# Refining a nanobody against the FAD assembly factor SdhE

The target is SdhE from unclassified Gammaproteobacteria, possibly one domain of it: MQESRLRWLCRRGMKELDVVMTRYLDSCYAEADEADKKGFIALLEMPDPDLYSLLLGRKTCSNQNAEKVVRSIRDMARNG

The starting binder is a nanobody (VHH): EVQLQESGGGLVQAGGSLRLSCAASGSISSDTLRGWYRQAPGKQREVVAVILSSQRTKYVDSVKGRFTISRDNAKNTVYLQMNSLKPEDTAVYYCNVWDLLNNELEEWGKGTLVTVSS

Predicted starting complex, target first:
Amino acid sequence: MQESRLRWLCRRGMKELDVVMTRYLDSCYAEADEADKKGFIALLEMPDPDLYSLLLGRKTCSNQNAEKVVRSIRDMARNG
Amino acid sequence: EVQLQESGGGLVQAGGSLRLSCAASGSISSDTLRGWYRQAPGKQREVVAVILSSQRTKYVDSVKGRFTISRDNAKNTVYLQMNSLKPEDTAVYYCNVWDLLNNELEEWGKGTLVTVSS
């Protein structure tokens, strides 16, 4: 129930973002520690252009928790 | 503890507008999702709009371009501006507060009825 609400927030209308955010939620979030959960939520709060730029590597994020999750998501996309 | 009070519901003709308000008492954390949900007779409660602390918003497709969620931090209040109302918007509208980090920290308002006549 609560996880379905997070899943709805993952869907932003850009296929690239929707797939990778949903994959992290499904694969990593439930077992993540508090810092990683905060990092993922910080990404969910970002506007689409900012999130897209982070995931493409065009910019970095000063939020260390969010930056760590960005790396995890990029690693999963590379292996995926 | 957070307590929520909706206001602004009523009867309106199709094409009309209403503005719902949800005042919150108590402390709301920065990781809190604020939102509006609705339940029509015989249907399941559905999300209408949400607003995150970052001001990111999201709407269900059926209300995009017609409804606007906003917040007033000074009044600890969230609003739903509903324009171009249709009979299918008739429902009880509930506001909600949900802690994104702690799934058990969730509160619902009592609801406010919106009736849109043709």

Numbering runs sequentially along each chain rather than by an antibody scheme. Every structure and outcome here is computed, and none comes from an experiment.

The site is mostly helical. The nanobody's CDR2 covers target Trp8 and Glu45 and hydrogen-bonds to nearby backbone. CDR3 lies against target Gln2, Arg5, Leu6, Lys38 and Ile41, while the framework reaches target Arg5 and Trp8.

Each variant is made from the best design so far, called the baseline, and compared with it. Residues belong to the nanobody unless marked as the target's.

## Variant 1

Arg56Gln/Lys58Tyr/Tyr59Trp, all in CDR2, ranks far lower than the starting design. In the baseline, Arg56 hydrogen-bonds to the backbone of target Leu9 and Leu44, and Lys58 to that of target Trp8 and Arg11. Tyr59 only grazes target Trp8.

The variant yields no reliable binding arrangement, so its contacts are unknown. Long, positively charged side chains suit backbone carbonyls, and glutamine and tyrosine may be poor substitutes.

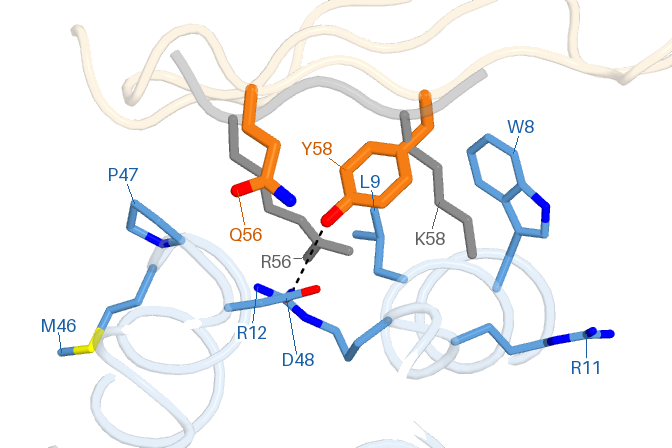
Arg56Gln/Lys58Tyr near target Trp8, Leu9, Arg11 and Arg12, with old side chains gray, new ones orange and target residues blue. Here and below, any dashes link polar atoms that lie close in one sampled model; the text goes by what most predictions agree on, which may be fewer bonds.

## Variant 2

With Ser54Asn/Leu100Asn/Asn103Met, the design ranks much lower. Ser54 in CDR2 originally hydrogen-bonds to target Glu45, while in CDR3 Leu100 rests on target Ile41 and Asn103 on target Gln2. The new complex cannot be modelled with confidence. One plausible cost is putting polar asparagine against a hydrophobic isoleucine.

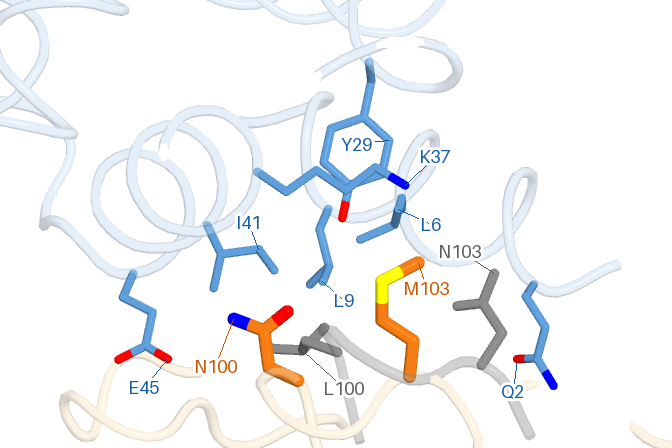
Leu100Asn/Asn103Met overlaid on the baseline pose, near target Gln2, Leu9 and Ile41.

## Variant 3

Ser53Arg/Lys58Asp/Glu106Tyr ranks far below the baseline, and its placement is uncertain. It replaces Ser53, a hydrogen-bond partner of target Glu45, and CDR3's Glu106, which forms a salt bridge with target Arg5. Tyrosine lacks the charge for that bridge, and aspartate cannot donate Lys58's hydrogen bonds to the target backbone. Either loss could matter.

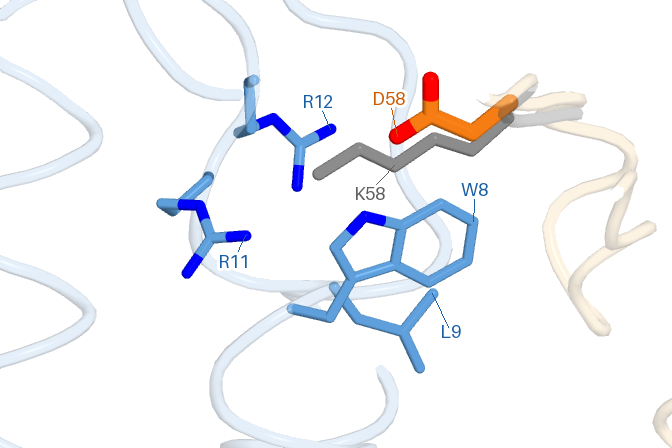
Lys58Asp superimposed on the baseline pose, beside target Trp8, Leu9, Arg11 and Arg12.

## Variant 4

Ser53Arg/Asn103Asp ranks about level with the baseline and is not kept. Position 53 still hydrogen-bonds to target Glu45, now through its backbone. Asp103 only brushes target Gln2, where Asn103 packed and made a backbone hydrogen bond, and Trp98 also loses its packing there. Those contacts may be dispensable, or the replacements may offset each other.

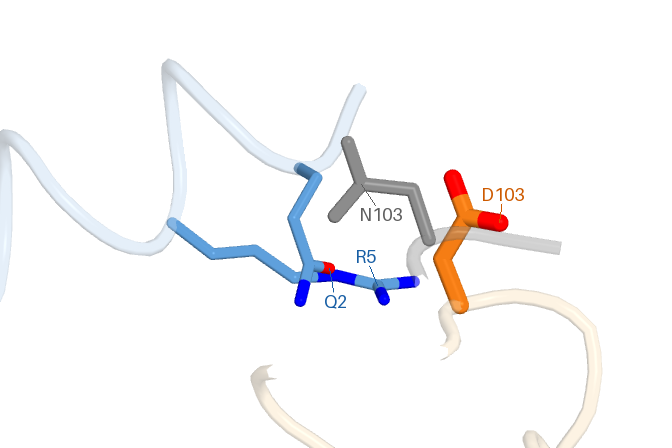
Asn103Asp with target Gln2 and Arg5.

## Variant 5

Asp31Phe/Ser53Arg/Ser54Leu ranks higher and becomes the baseline. Both serines hydrogen-bonded to target Glu45. Now Arg53 forms a salt bridge with it, and both Arg53 and Leu54 pack against it.

Glutamate offers a charged tip and a short nonpolar stem, and this pair may suit both. Position 31 in CDR1 has no stable target contact before or after, though an indirect contribution cannot be excluded.

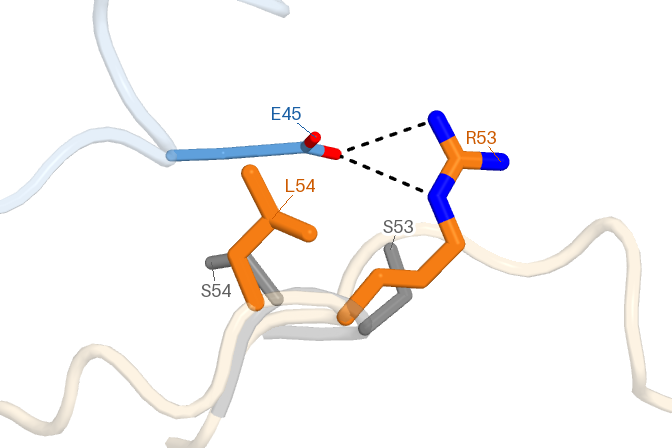
Ser53Arg/Ser54Leu beside target Glu45.

## Variant 6

Lys58Tyr/Trp98Gln/Leu100Lys ranks much lower than the new baseline, with no dependable model of the complex. Beforehand, Lys58 bonds to the target backbone, Trp98 lies against target Gln2 and Arg5, and Leu100 against target Leu9 and Ile41. Losing the broad tryptophan ring and bringing a charge to a hydrophobic patch are both plausible penalties.

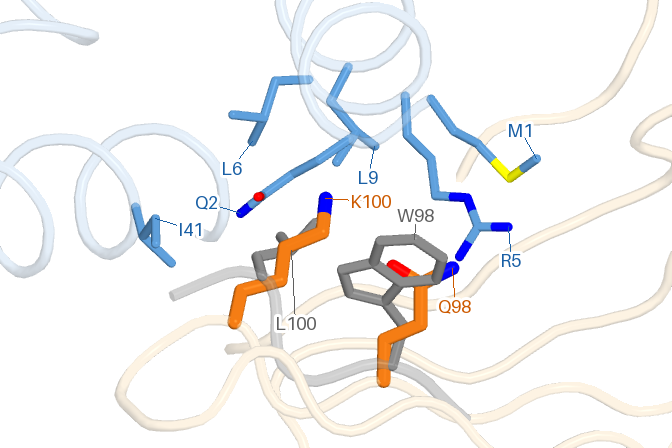
Trp98Gln/Leu100Lys placed on the baseline pose, near target Gln2, Arg5, Leu9 and Ile41.

## Variant 7

Val50Trp/Trp98His/Leu100Ile ranks far lower. The original side chains meet target Trp8, Arg5 and Ile41, respectively, but the variant's contacts cannot be assigned. Tryptophan may crowd CDR2 position 50, histidine offers a smaller ring at 98, and isoleucine branches closer to the backbone than leucine. Shape may therefore matter alongside chemical class.

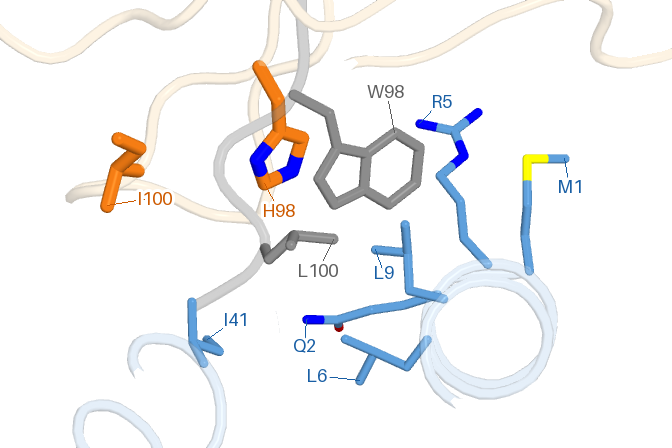
Trp98His/Leu100Ile overlaid on the baseline pose, with target Arg5, Leu6, Leu9 and Ile41.

## Variant 8

A far lower rank follows Thr32Tyr/Arg53Ser/Trp98Arg, and no convincing pose emerges. Thr32 in CDR1 only skims target Ile41 and Glu45 in the baseline. Serine cannot keep Arg53's salt bridge to target Glu45, and arginine at 98 would put a positive charge where tryptophan lay against target Arg5, possibly causing repulsion.

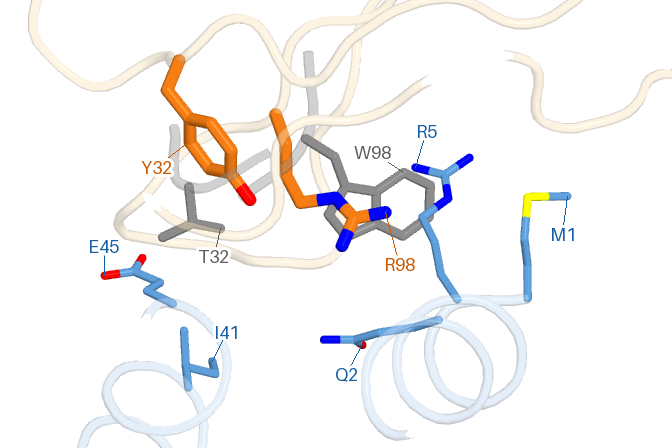
Thr32Tyr/Trp98Arg superimposed on the baseline pose, near target Arg5, Ile41 and Glu45.

## Variant 9

Leu33Gln/Leu101Val ranks higher, and both replacements carry forward. In CDR1, Leu33 packed against target Arg5 and Leu9, whereas Gln33 hardly reaches the latter. In CDR3, Val101 keeps leucine's contacts with target Lys38 and Ile41 but loses target Lys37. Packing against target Gln2 passes from Asn103 to Leu100. These contacts do not readily explain the gain.

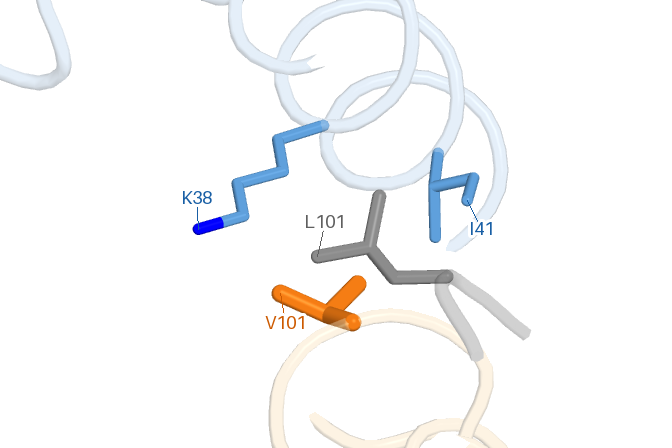
Leu101Val beside target Lys38 and Ile41, with the previous binder overlaid on the new pose.

## Variant 10

Lys58Val/Tyr59Ile/Trp98Gln ranks much lower. Val58 still packs against target Trp8 but loses lysine's hydrogen bonds to the backbone of target Trp8 and Arg11. Position 59 remains marginal.

Gln98 touches and hydrogen-bonds to target Arg5, yet gives up target Gln2, while Leu100 loses target Gln2 and Leu6. New hydrogen bonds, including Arg56's to the backbone of target Arg11, apparently fail to compensate.

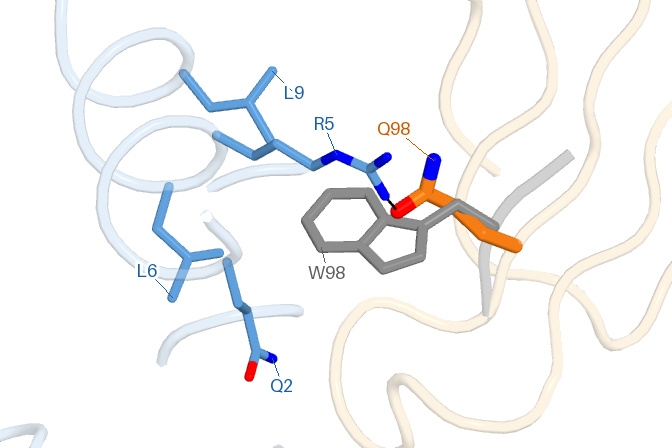
Trp98Gln among target Gln2, Arg5, Leu6 and Leu9.

## Variant 11

With Lys58Ile/Tyr59Asp, the design ranks lower. Ile58 preserves packing against target Trp8 without lysine's hydrogen bonds, and Asp59 loses tyrosine's faint contact there. Arg56 again picks up the backbone of target Arg11, and Trp98 trades target Gln2 for target Leu9. Hydrophobic contact alone seems insufficient at 58, although Asp59 may share responsibility.

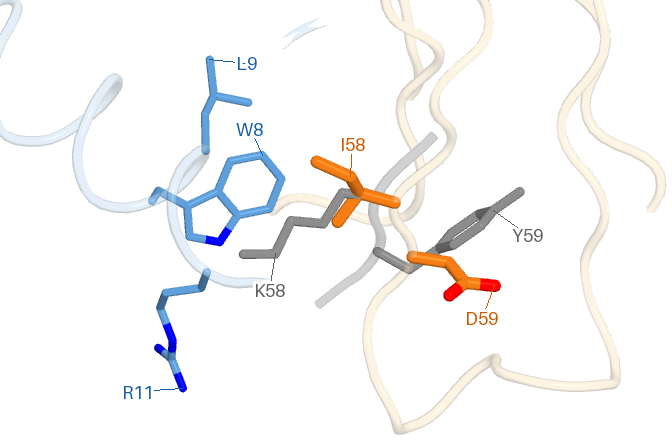
Lys58Ile/Tyr59Asp near target Trp8, Leu9 and Arg11.

## Variant 12

Lys58Trp/Trp98Ile/Leu100Tyr ranks far below the baseline and cannot be placed reliably. It replaces Lys58's hydrogen-bonding amine, Trp98's ring against target Arg5, and Leu100's fit among target Gln2, Leu6 and Ile41. All the new side chains offer nonpolar surface, but perhaps in shapes this site cannot accommodate.

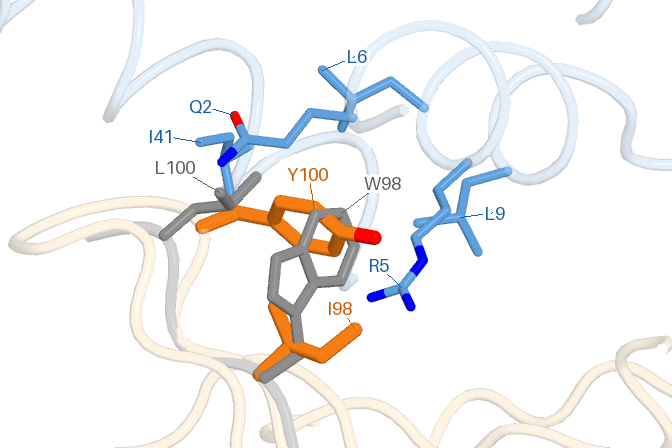
Trp98Ile/Leu100Tyr placed on the baseline pose, with target Gln2, Arg5, Leu6 and Ile41.

## Variant 13

Thr32Ser/Val101Leu/Asn102Gln ranks higher and takes over as the baseline. Ser32 hydrogen-bonds to target Glu45, which threonine only grazed. The restored Leu101 regains target Lys37 alongside target Lys38 and Ile41, while Leu100 exchanges target Gln2 for target Leu9. Position 102 has no persistent contact in either form. The new bond and broader nonpolar packing may both help.

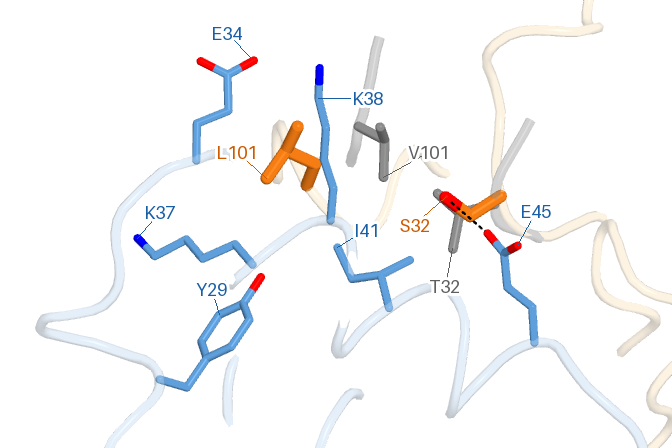
Thr32Ser/Val101Leu near target Lys37, Lys38, Ile41 and Glu45, with the previous binder overlaid on the new pose.

## Variant 14

Gln55Lys/Lys58Trp/Tyr59Ile, all in CDR2, ranks far lower and gives no trustworthy pose. In the baseline, Gln55 barely reaches target Glu45 and Pro47, and Tyr59 is similarly peripheral at target Trp8. Losing Lys58's hydrogen bonds to the target backbone is thus the likeliest explanation, though it is not isolated.

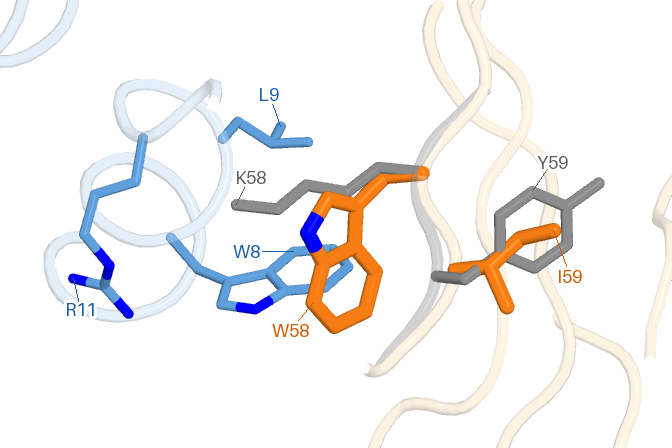
Lys58Trp/Tyr59Ile superimposed on the baseline pose, beside target Trp8, Leu9 and Arg11.

## Variant 15

Leu54His/Trp98Ser/Glu106Trp leaves the design ranked much lower. His54 keeps leucine's contacts with target Glu45 and Met46 but loses target Ala42. Ser98 hydrogen-bonds to target Arg5, in place of tryptophan's packing against target Arg5 and Leu6.

Trp106 makes no lasting contact, so the salt bridge to target Arg5 disappears, as does framework Tyr37's hydrogen bond to it. Dismantling this cluster probably accounts for much of the drop.

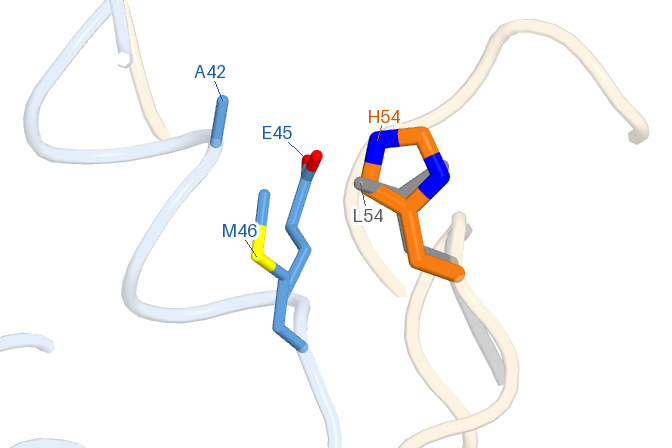
Leu54His with target Ala42, Glu45 and Met46.

## Variant 16

Ser32Gly/Leu100His/Leu101Glu ranks far lower. Glycine drops Ser32's hydrogen bond to target Glu45. His100 touches target Lys38 and Ile41 but abandons target Leu6 and Leu9, and Glu101 retains none of leucine's packing.

Glutamate might seem a natural partner for target Lys37 and Lys38, yet no salt bridge appears. Their nonpolar stems, together with target Ile41, may suit leucine better.

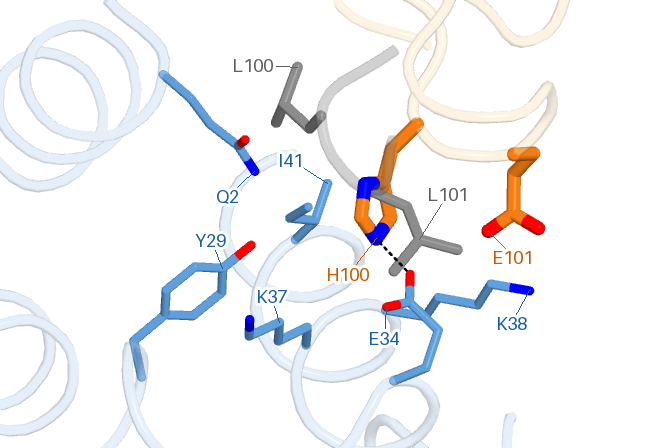
Leu100His/Leu101Glu near target Lys37, Lys38 and Ile41, with the baseline binder overlaid on the new pose.

## Variant 17

Arg53Ser/Trp98Val/Asn103Asp ranks below the baseline. At target Glu45, Ser53 substitutes a hydrogen bond for the salt bridge, and Ser32's bond is lost. Val98 keeps target Arg5 but not target Leu6, while position 103 still meets target Gln2. Leu100 and Leu101 gain contacts, including target Arg5 and Glu34 respectively, which may cushion the losses.

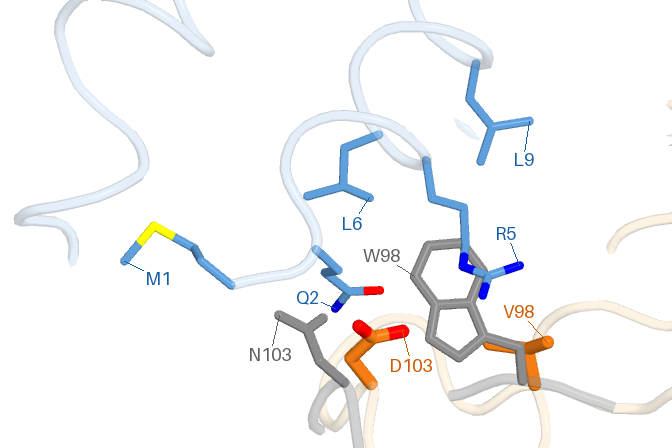
Trp98Val/Asn103Asp beside target Gln2, Arg5 and Leu6.

## Variant 18

Val50Leu/Lys58Arg/Asn103Leu ranks much lower. Leu50 adds target Leu9 to valine's contact with target Trp8, and Arg58 extends lysine's hydrogen bonding to the backbone of target Leu9. Packing at 103 moves from target Gln2 to target Lys37, Lys38 and Ile41.

However, the nanobody shifts. Although Gln33 and Arg56 gain bonds to target Glu45, Ser32's hydrogen bond and Arg53's salt bridge vanish, and Leu52 leaves target Leu9. Local gains seem to come at the expense of overall fit.

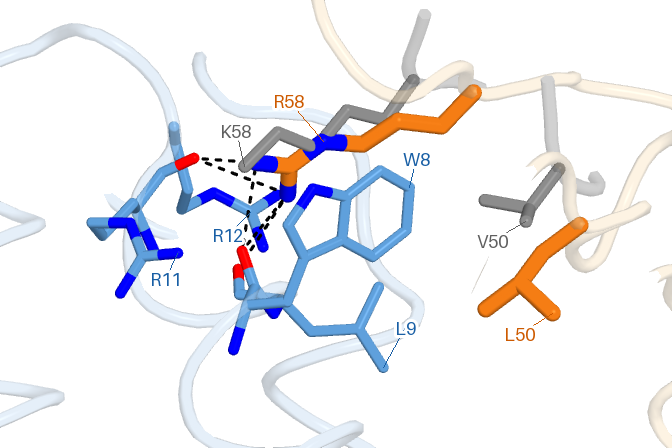
Val50Leu/Lys58Arg near target Trp8, Leu9, Arg11 and Arg12.

## The final design

Variant 13 is the best overall and ranks far higher than the start: EVQLQESGGGLVQAGGSLRLSCAASGSISSFSQRGWYRQAPGKQREVVAVILRLQRTKYVDSVKGRFTISRDNAKNTVYLQMNSLKPEDTAVYYCNVWDLLQNELEEWGKGTLVTVSS

It carries Asp31Phe/Thr32Ser/Leu33Gln/Ser53Arg/Ser54Leu/Asn102Gln, with position 101 back at its original leucine. Its interface is predicted with confidence, though actual binding is untested.

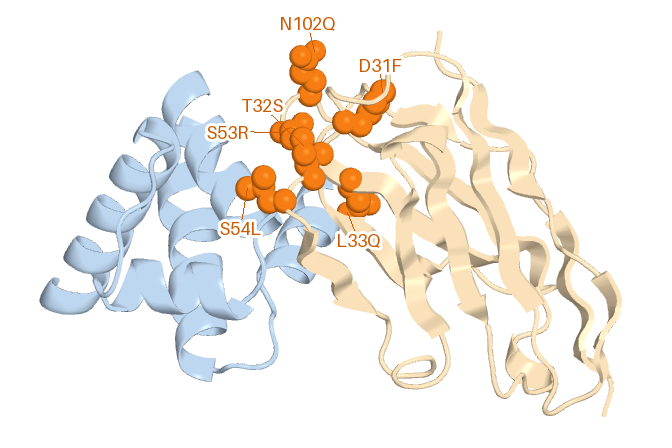
The final complex, with the target pale blue, the binder pale orange and side chains that differ from the start as orange spheres.

## What SdhE wants from a binder

Because replacements always come in groups, preferences at single positions are inferences.

Around target Glu45, the predictions favor a small hydrogen-bonding serine at 32, a positive arginine at 53, and leucines at 52 and 54 for packing. Along the backbone of target Trp8, Leu9 and Arg11, they favor the long donors Arg56 and Lys58, despite nearby positive charges, with compact Val47 and Val50 against target Trp8.

At target Arg5, the preferred combination is Trp98's broad ring, Glu106's negative charge and Tyr37's hydrogen bond. Leucines at 100 and 101 cover target Leu6, Leu9 and Ile41 and the adjoining lysines.

The predictions argue against replacing Lys58, Trp98 or Leu100, since every variant that does so ranks lower, even with similar side chains. They also disfavor variants with extra bulk at 50, an acid at 101 or an aromatic at 106, and those whose added contacts displace the nanobody from its arrangement around target Glu45.